User: The target is a CPXCG motif-containing cysteine-rich protein from Halomonadaceae.

Target sequence: MHEEMLNSLAVHCPYCSTAFDLLVDASQGSHQTWEDCPRCCAPIQVRVEVAADDGESVEVTLGRDDEVV

Starting minibinder sequence: SPPSVADIERFIERRSREILRTARSAEEAHAAILALNREVRAMMRAAGLSAAERRRVLRDNRRHIEVIRARLMPDLN

Predicted starting complex, target first:
């Protein structure tokens, strides 16, 4: 596992609004996954977008179960 | 064969009922929910679900978690 491919992003749970750090693996490129909220346990849709030109710029979009992300 | 959406929903319901019957503390319920969610993720990956099917499963999973949290995580210790 390459440390430069793990990104820590500050996010908020779309259900309970708790702030937490999300670890994403940018080595997969852009992808979609699921994470558990550390407080409310709700399943969160996560869309990861990795910039093609440097691979270090990562953006995430979080969604509830009823959203298209 | 890979699990269907119905298989996953049935698993969620069964495990949620088991948690409601057996967890003895809010901490135990919390850990059990996370374990349940990990198994659901594995089943979803094996099933190769469409985007719409994934959202359906996640919604079902969240609904069951809400029931567990309401019953076991404020006042059931």
């Amino acid at each position: 596992m390459h440390e430069e491919m793990l990104n820590s992003l500050a996010v908020h749970c779309p259900y309970c609004s708790t702030a937490f750090d999300l670890l994403v693996d940018a080595s997969q490129g852009s992808h979609q996954t699921w994470e558990d909220c550390p407080r409310c346990c709700a399943p969160i849709q996560v869309r990861v977008e990795v910039a093609a030109d440097d691979g270090e710029s990562v953006e995430v979009t979080l969604g509830r179960d009823d959203e298209v992300v | 064969s890979p699990p269907s959406v119905a298989d996953i929903e049935r698993f969620i319901e069964r495990r949620s009922r088991e948690i409601l019957r057996t967890a003895r503390s809010a901490e135990e319920a919390h850990a059990a929910i996370l374990a349940l969610n990990r198994e659901v993720r594995a089943m979803m990956r094996a099933a190769g679900l469409s985007a719409a099917e994934r959202r359906r499963v996640l919604r079902d999973n969240r609904r069951h978690i809400e029931v567990i949290r309401a019953r076991l995580m404020p006042d059931l210790n």

All structures and effects of sequence changes discussed here are computed predictions, not measurements.

I'm curious whether the binder swap R69I leaves the target bound more firmly than the starting design, our first baseline.

Advisor: No, it is predicted to bind about as firmly. R69, in the binder's third helix, rests against target C40, whereas the shorter isoleucine only grazes it. A close contact there seems to count for little, and the baseline stays.

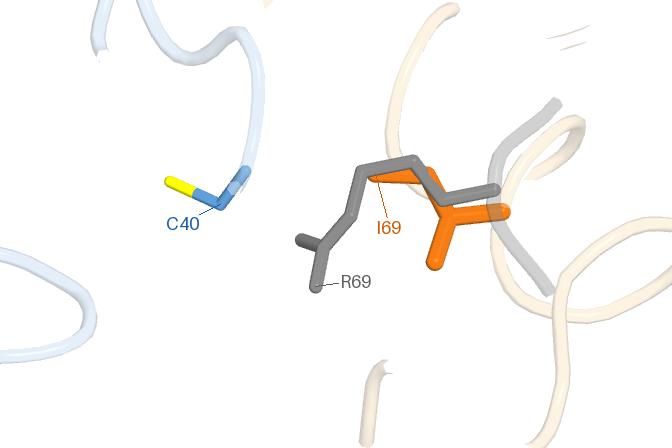
R69I beside target C40, with the old side chain in gray, the new one in orange and target residues in blue. Dashes in these pictures mark polar contacts in a single prediction; the discussion ignores those that don't recur across predictions.

User: What happens to binding when the binder carries R55V?

Advisor: Predicted binding stays level. In helix 3, arginine lies against target V68, while valine meets D66 in the same target loop. One contact replaces another with no evident gain, so R55 remains.

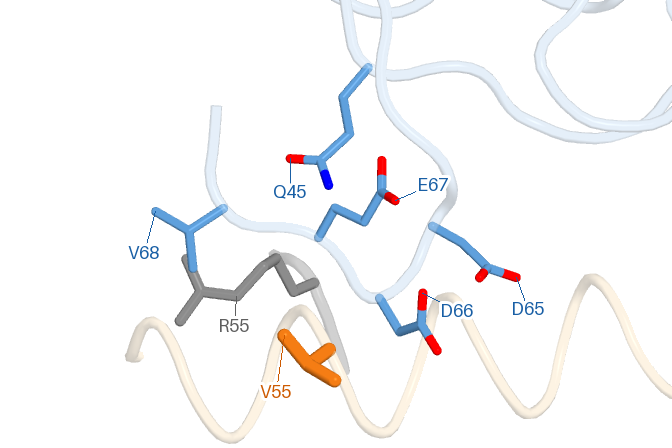
R55V with target Q45 and D65 through V68.

User: Claim: the R55M mutant is a better binder than the baseline. Agree or disagree?

Advisor: Disagree; it is modelled as about equal. Methionine lies along target D66 and E67 instead of V68. Although this loop is acidic, two uncharged replacements now match arginine, suggesting that its charge adds little here. The baseline is unchanged.

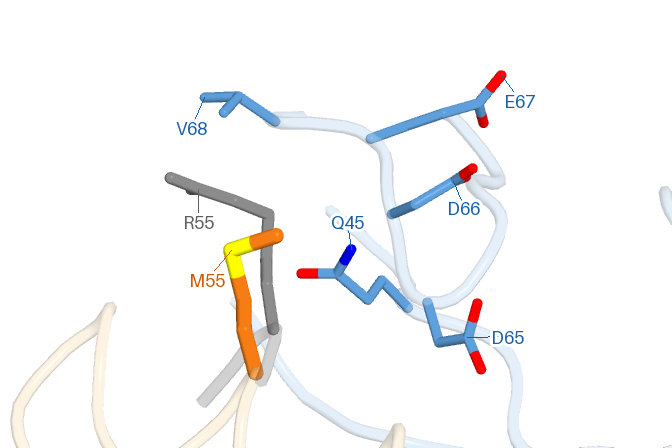
R55M with target Q45 and D65 through V68.

User: How does A51Q stack up against the baseline?

Advisor: Ahead of it in predicted binding. Alanine at this helix 3 position has no steady target contact, while the longer, polar glutamine just reaches target Q32. Elsewhere, binder L58 loses its contact with target D65, and binder R62 no longer sits near the like-charged target R64. The added reach or reduced repulsion may explain the gain. A51Q joins the baseline.

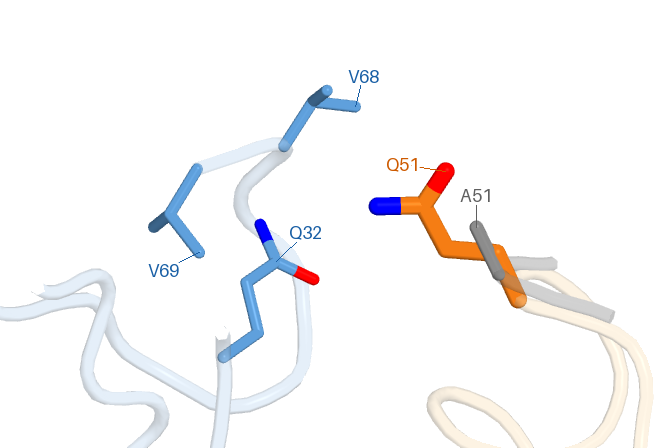
A51Q with target Q32, V68 and V69.

User: Does N77V leave the target bound more firmly than this baseline does?

Advisor: No, less firmly, according to the prediction. Position 77 is the binder's last residue, in a loop, and neither asparagine nor valine keeps a steady contact with the target. The contacts do not explain the decline. N77 stays.

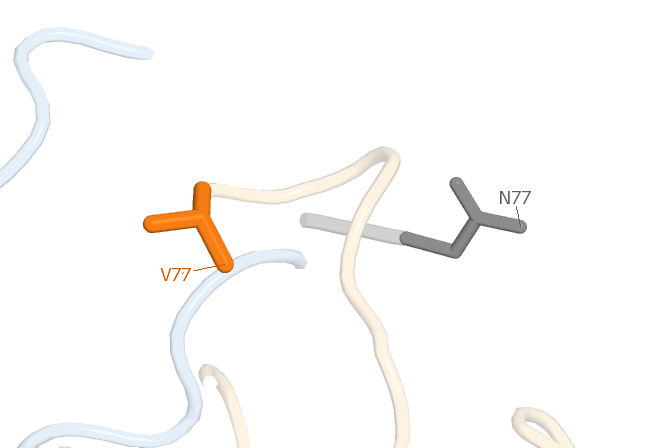
N77V, with the old binder laid onto the new pose and no target residue near enough to draw.

User: What does R59D do to binding?

Advisor: Binding is expected to deteriorate. R59 in helix 3 leans on target D65, and the mutant cannot be placed reliably on the target, so its contacts are unknown. A negative side chain facing an acidic loop is a plausible cause. The swap is dropped.

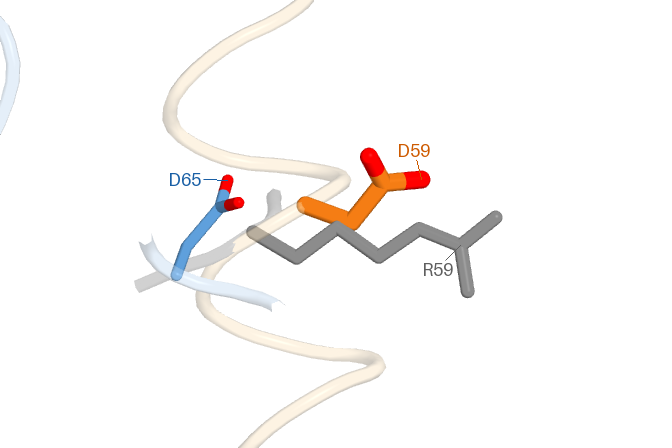
R59D with target D65.

User: Claim: L34K makes a better binder than the baseline. Agree or disagree?

Advisor: Disagree; it is predicted to bind worse. L34 in helix 2 covers target D36 and C41, while the lysine mutant has no dependable modelled position. Lysine might seem a natural partner for aspartate, but the result suggests that leucine's nonpolar packing matters more at this spot. L34 is kept.

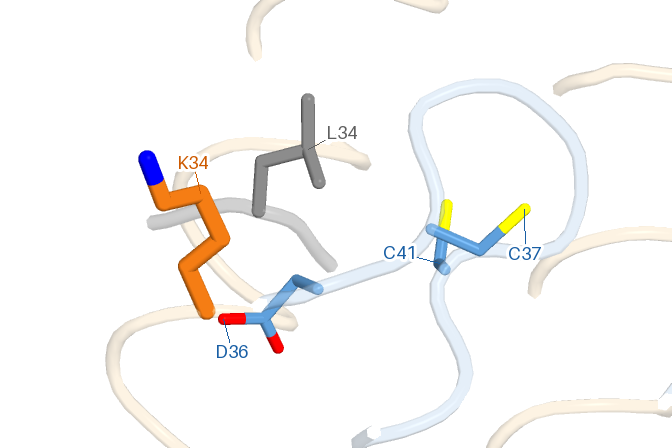
L34K with target D36, C37 and C41.

User: How does R59K compare with the baseline on binding?

Advisor: Roughly level in the prediction. Lysine only brushes target D65, which arginine contacts more fully, but it preserves the positive charge. Taken with R59D, this suggests that charge matters more here than close fit. The baseline retains R59.

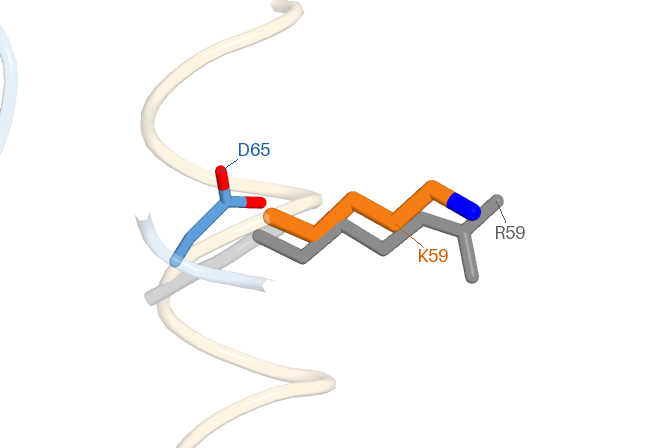
R59K with target D65.

User: I'm curious whether Q51E holds the target more firmly than the baseline.

Advisor: No, the computed binding is about the same. Glutamate and glutamine have similar shapes, and each makes glancing contact with target Q32. This position apparently tolerates a negative charge, perhaps because its partner is neutral. Q51 carries forward.

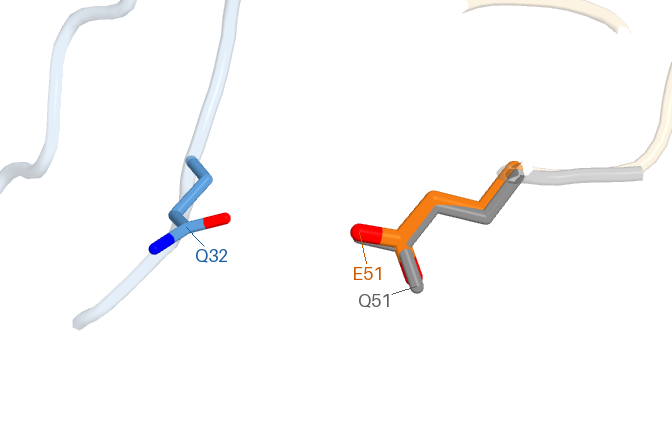
Q51E with target Q32, the old binder laid onto the new pose.

User: What happens to binding with L58V?

Advisor: It is expected to stay level. In the baseline, L58 of helix 3 sits against P43 and Q45 on a target strand. Valine keeps P43, gives up Q45 and meets target W34 and D65. The smaller nonpolar side chain seems to make an even trade, so L58 stays.

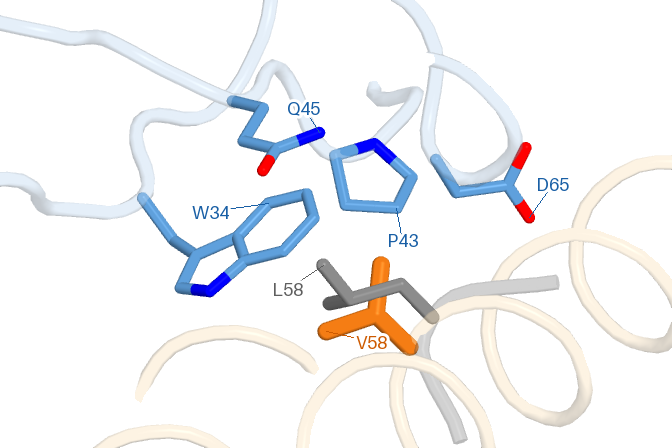
L58V with target W34, P43, Q45 and D65.

User: Claim: the M44F mutant binds better than the baseline. Agree or disagree?

Advisor: Disagree; the two are predicted to be about equal. Both side chains reach from helix 2 to target W34, and in the mutant, binder L58 regains contact with target D65. An aromatic ring beside the tryptophan brings no apparent advantage, and M44 remains.

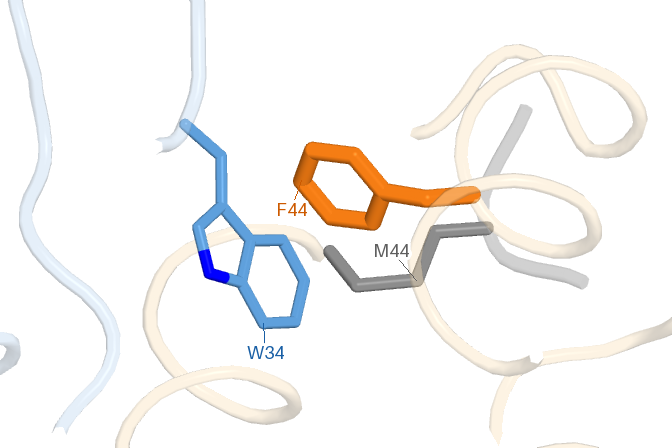
M44F with target W34.

User: Where does R41E stand against the baseline?

Advisor: Behind it in predicted binding. R41 in helix 2 lies against target W34 and forms a salt bridge with target D36. The mutant's placement is too uncertain to read contacts from, but reversing the charge would remove that bridge and probably repel the aspartate. R41 is retained.

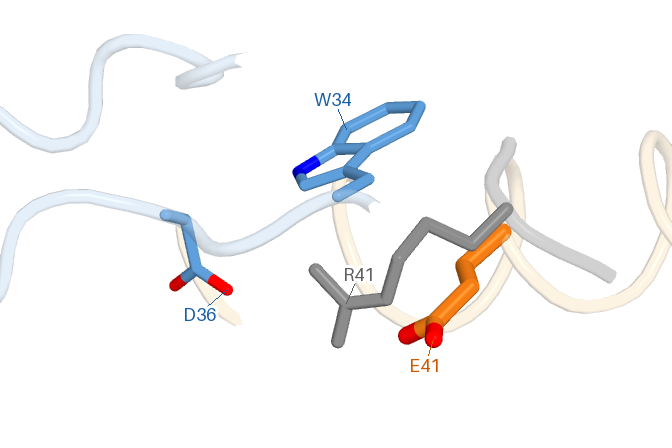
R41E with target W34 and D36.

User: Is the target bound more firmly with L76V?

Advisor: No, just as firmly, as modelled. L76, in the binder's terminal loop, skims target R39 and C40, and valine settles more closely against both. Closer contact from a potentially flexible tail may be worth little, and the swap is not kept.

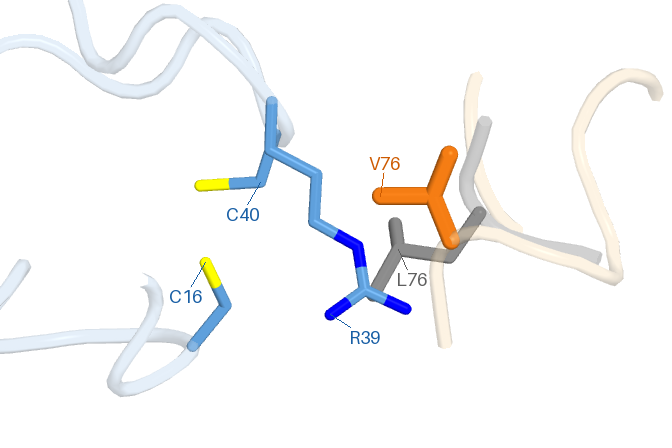
L76V with target C16, R39 and C40.

User: What happens to binding when the binder carries R55K?

Advisor: Predicted binding holds steady. In the current baseline, R55 lightly touches target Q45, D65, E67 and V68, and lysine does the same except for Q45. Such loose contacts fit the tolerance already seen for valine and methionine. R55 stays.

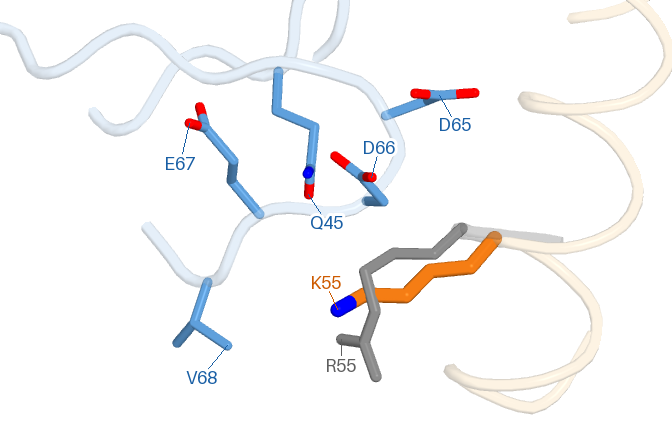
R55K with target Q45 and D65 through V68.

User: Claim: R62M improves on the baseline's binding. Agree or disagree?

Advisor: Disagree; it comes out about equal in the prediction. R62 in helix 3 contacts target Y15, P43 and D65, forming a salt bridge with the last. Methionine loses the bridge but keeps those neighbors and adds target A42. Nonpolar packing may make up for the missing charge pair. The baseline keeps R62.

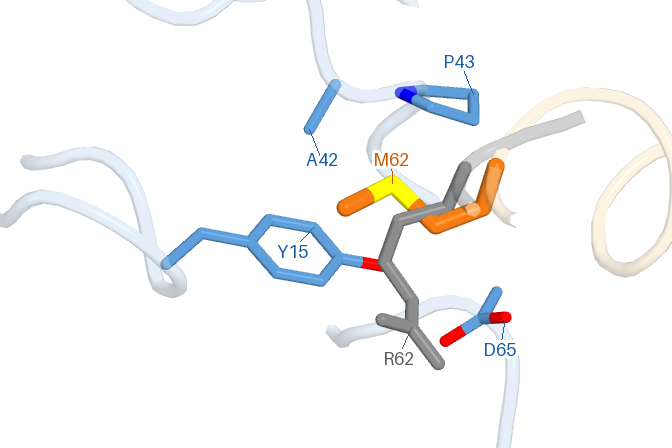
R62M with target Y15, A42, P43 and D65.

User: How does I65V stack up against the baseline?

Advisor: It falls behind in computed binding. Both residues sit against target C41 from helix 3, so the contacts alone do not explain the loss. Valine is one carbon smaller and may fill the space less snugly. I65 remains.

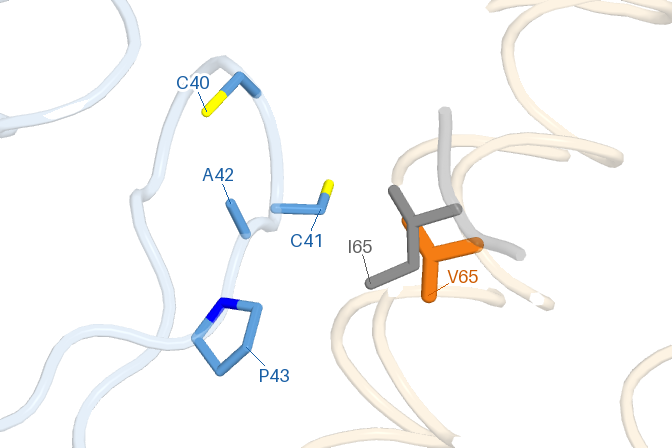
I65V with target C40, C41, A42 and P43.

User: I'm curious whether L58M leaves the target bound more firmly than the baseline does.

Advisor: Yes, it is predicted to bind far more firmly. Leucine contacts target P43 and Q45, whereas methionine spans target W34 and P43. The surroundings shift too: binder R55 now lies against W34, and binder M44 no longer does. Valine at 58 also reaches W34 without a gain, so touching the ring is not enough. Methionine's longer, flexible chain may fit better between the tryptophan and proline. L58M enters the baseline.

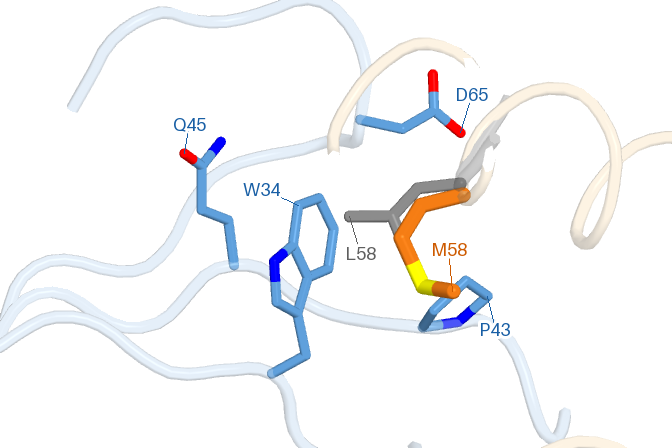
L58M with target W34, P43, Q45 and D65.

User: What does R54Q do to binding?

Advisor: Binding is expected to improve. R54 in helix 3 only grazes target W34, while glutamine rests against it and forms a hydrogen bond. Unlike arginine's side chain, an amide can accept a hydrogen bond from the tryptophan ring's NH, which may explain the gain even though binder R62 loses contact with target P43. R54Q is carried forward.

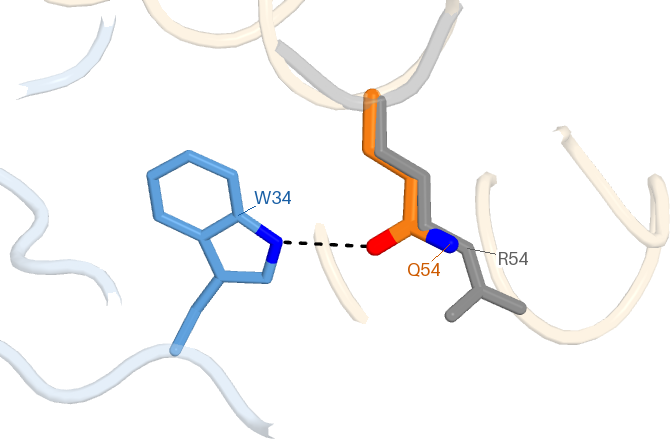
R54Q with target W34.

User: Claim: the Q51H mutant is a better binder than the baseline. Agree or disagree?

Advisor: Disagree; predicted binding is about equal. In this baseline, Q51 forms a hydrogen bond with target Q32. Histidine lies against that residue without the bond, and binder R62 recovers its contact with target P43. These changes may offset each other, and Q51 stays.

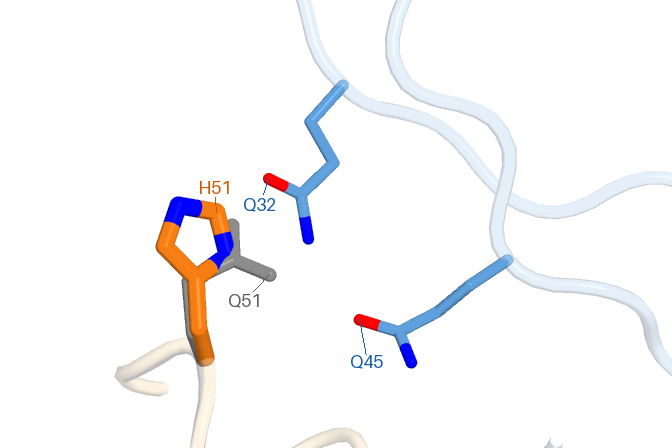
Q51H with target Q32 and Q45.

User: Which design comes out best overall?

Advisor: The one combining A51Q, R54Q and L58M, all in helix 3. It is predicted to bind far better than the starting design, and its interface is modelled with confidence.

Final sequence: SPPSVADIERFIERRSREILRTARSAEEAHAAILALNREVRAMMRAAGLSQAEQRRVMRDNRRHIEVIRARLMPDLN

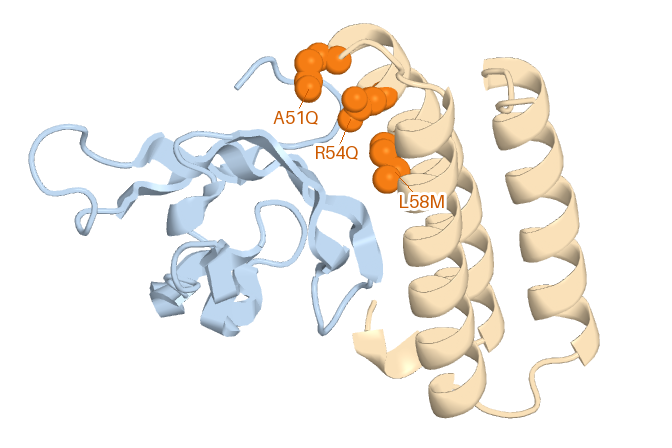
The whole final complex, with the target in pale blue, the binder in pale orange and side chains that differ from the start as orange spheres.

User: What does this target want from a binder?

Advisor: The predictions favor close packing around target W34, P43 and C41, supported by well-placed polar groups. On binder helix 3, that means a flexible, nonpolar methionine at 58, a glutamine at 54 hydrogen bonding to target W34, and isoleucine at 65 against target C41. Position 51 suits a polar side chain long enough to reach target Q32, and 59 suits arginine or lysine beside target D65.

On helix 2, they favor nonpolar L34 over target C41 and positive R41 paired with target D36. Binder H30 hydrogen bonds to the backbone of target P38, binder N37 to target D36 and the C41 backbone, and binder I33 adds packing on C41, though no swap tests these three.

Binder positions 44, 55, 62, 69 and 76 accept the replacements tried with no predicted gain. The predictions argue against acidic residues at 41 or 59, lysine at 34, the smaller valine at 65 and, for reasons the contacts leave open, valine at 77.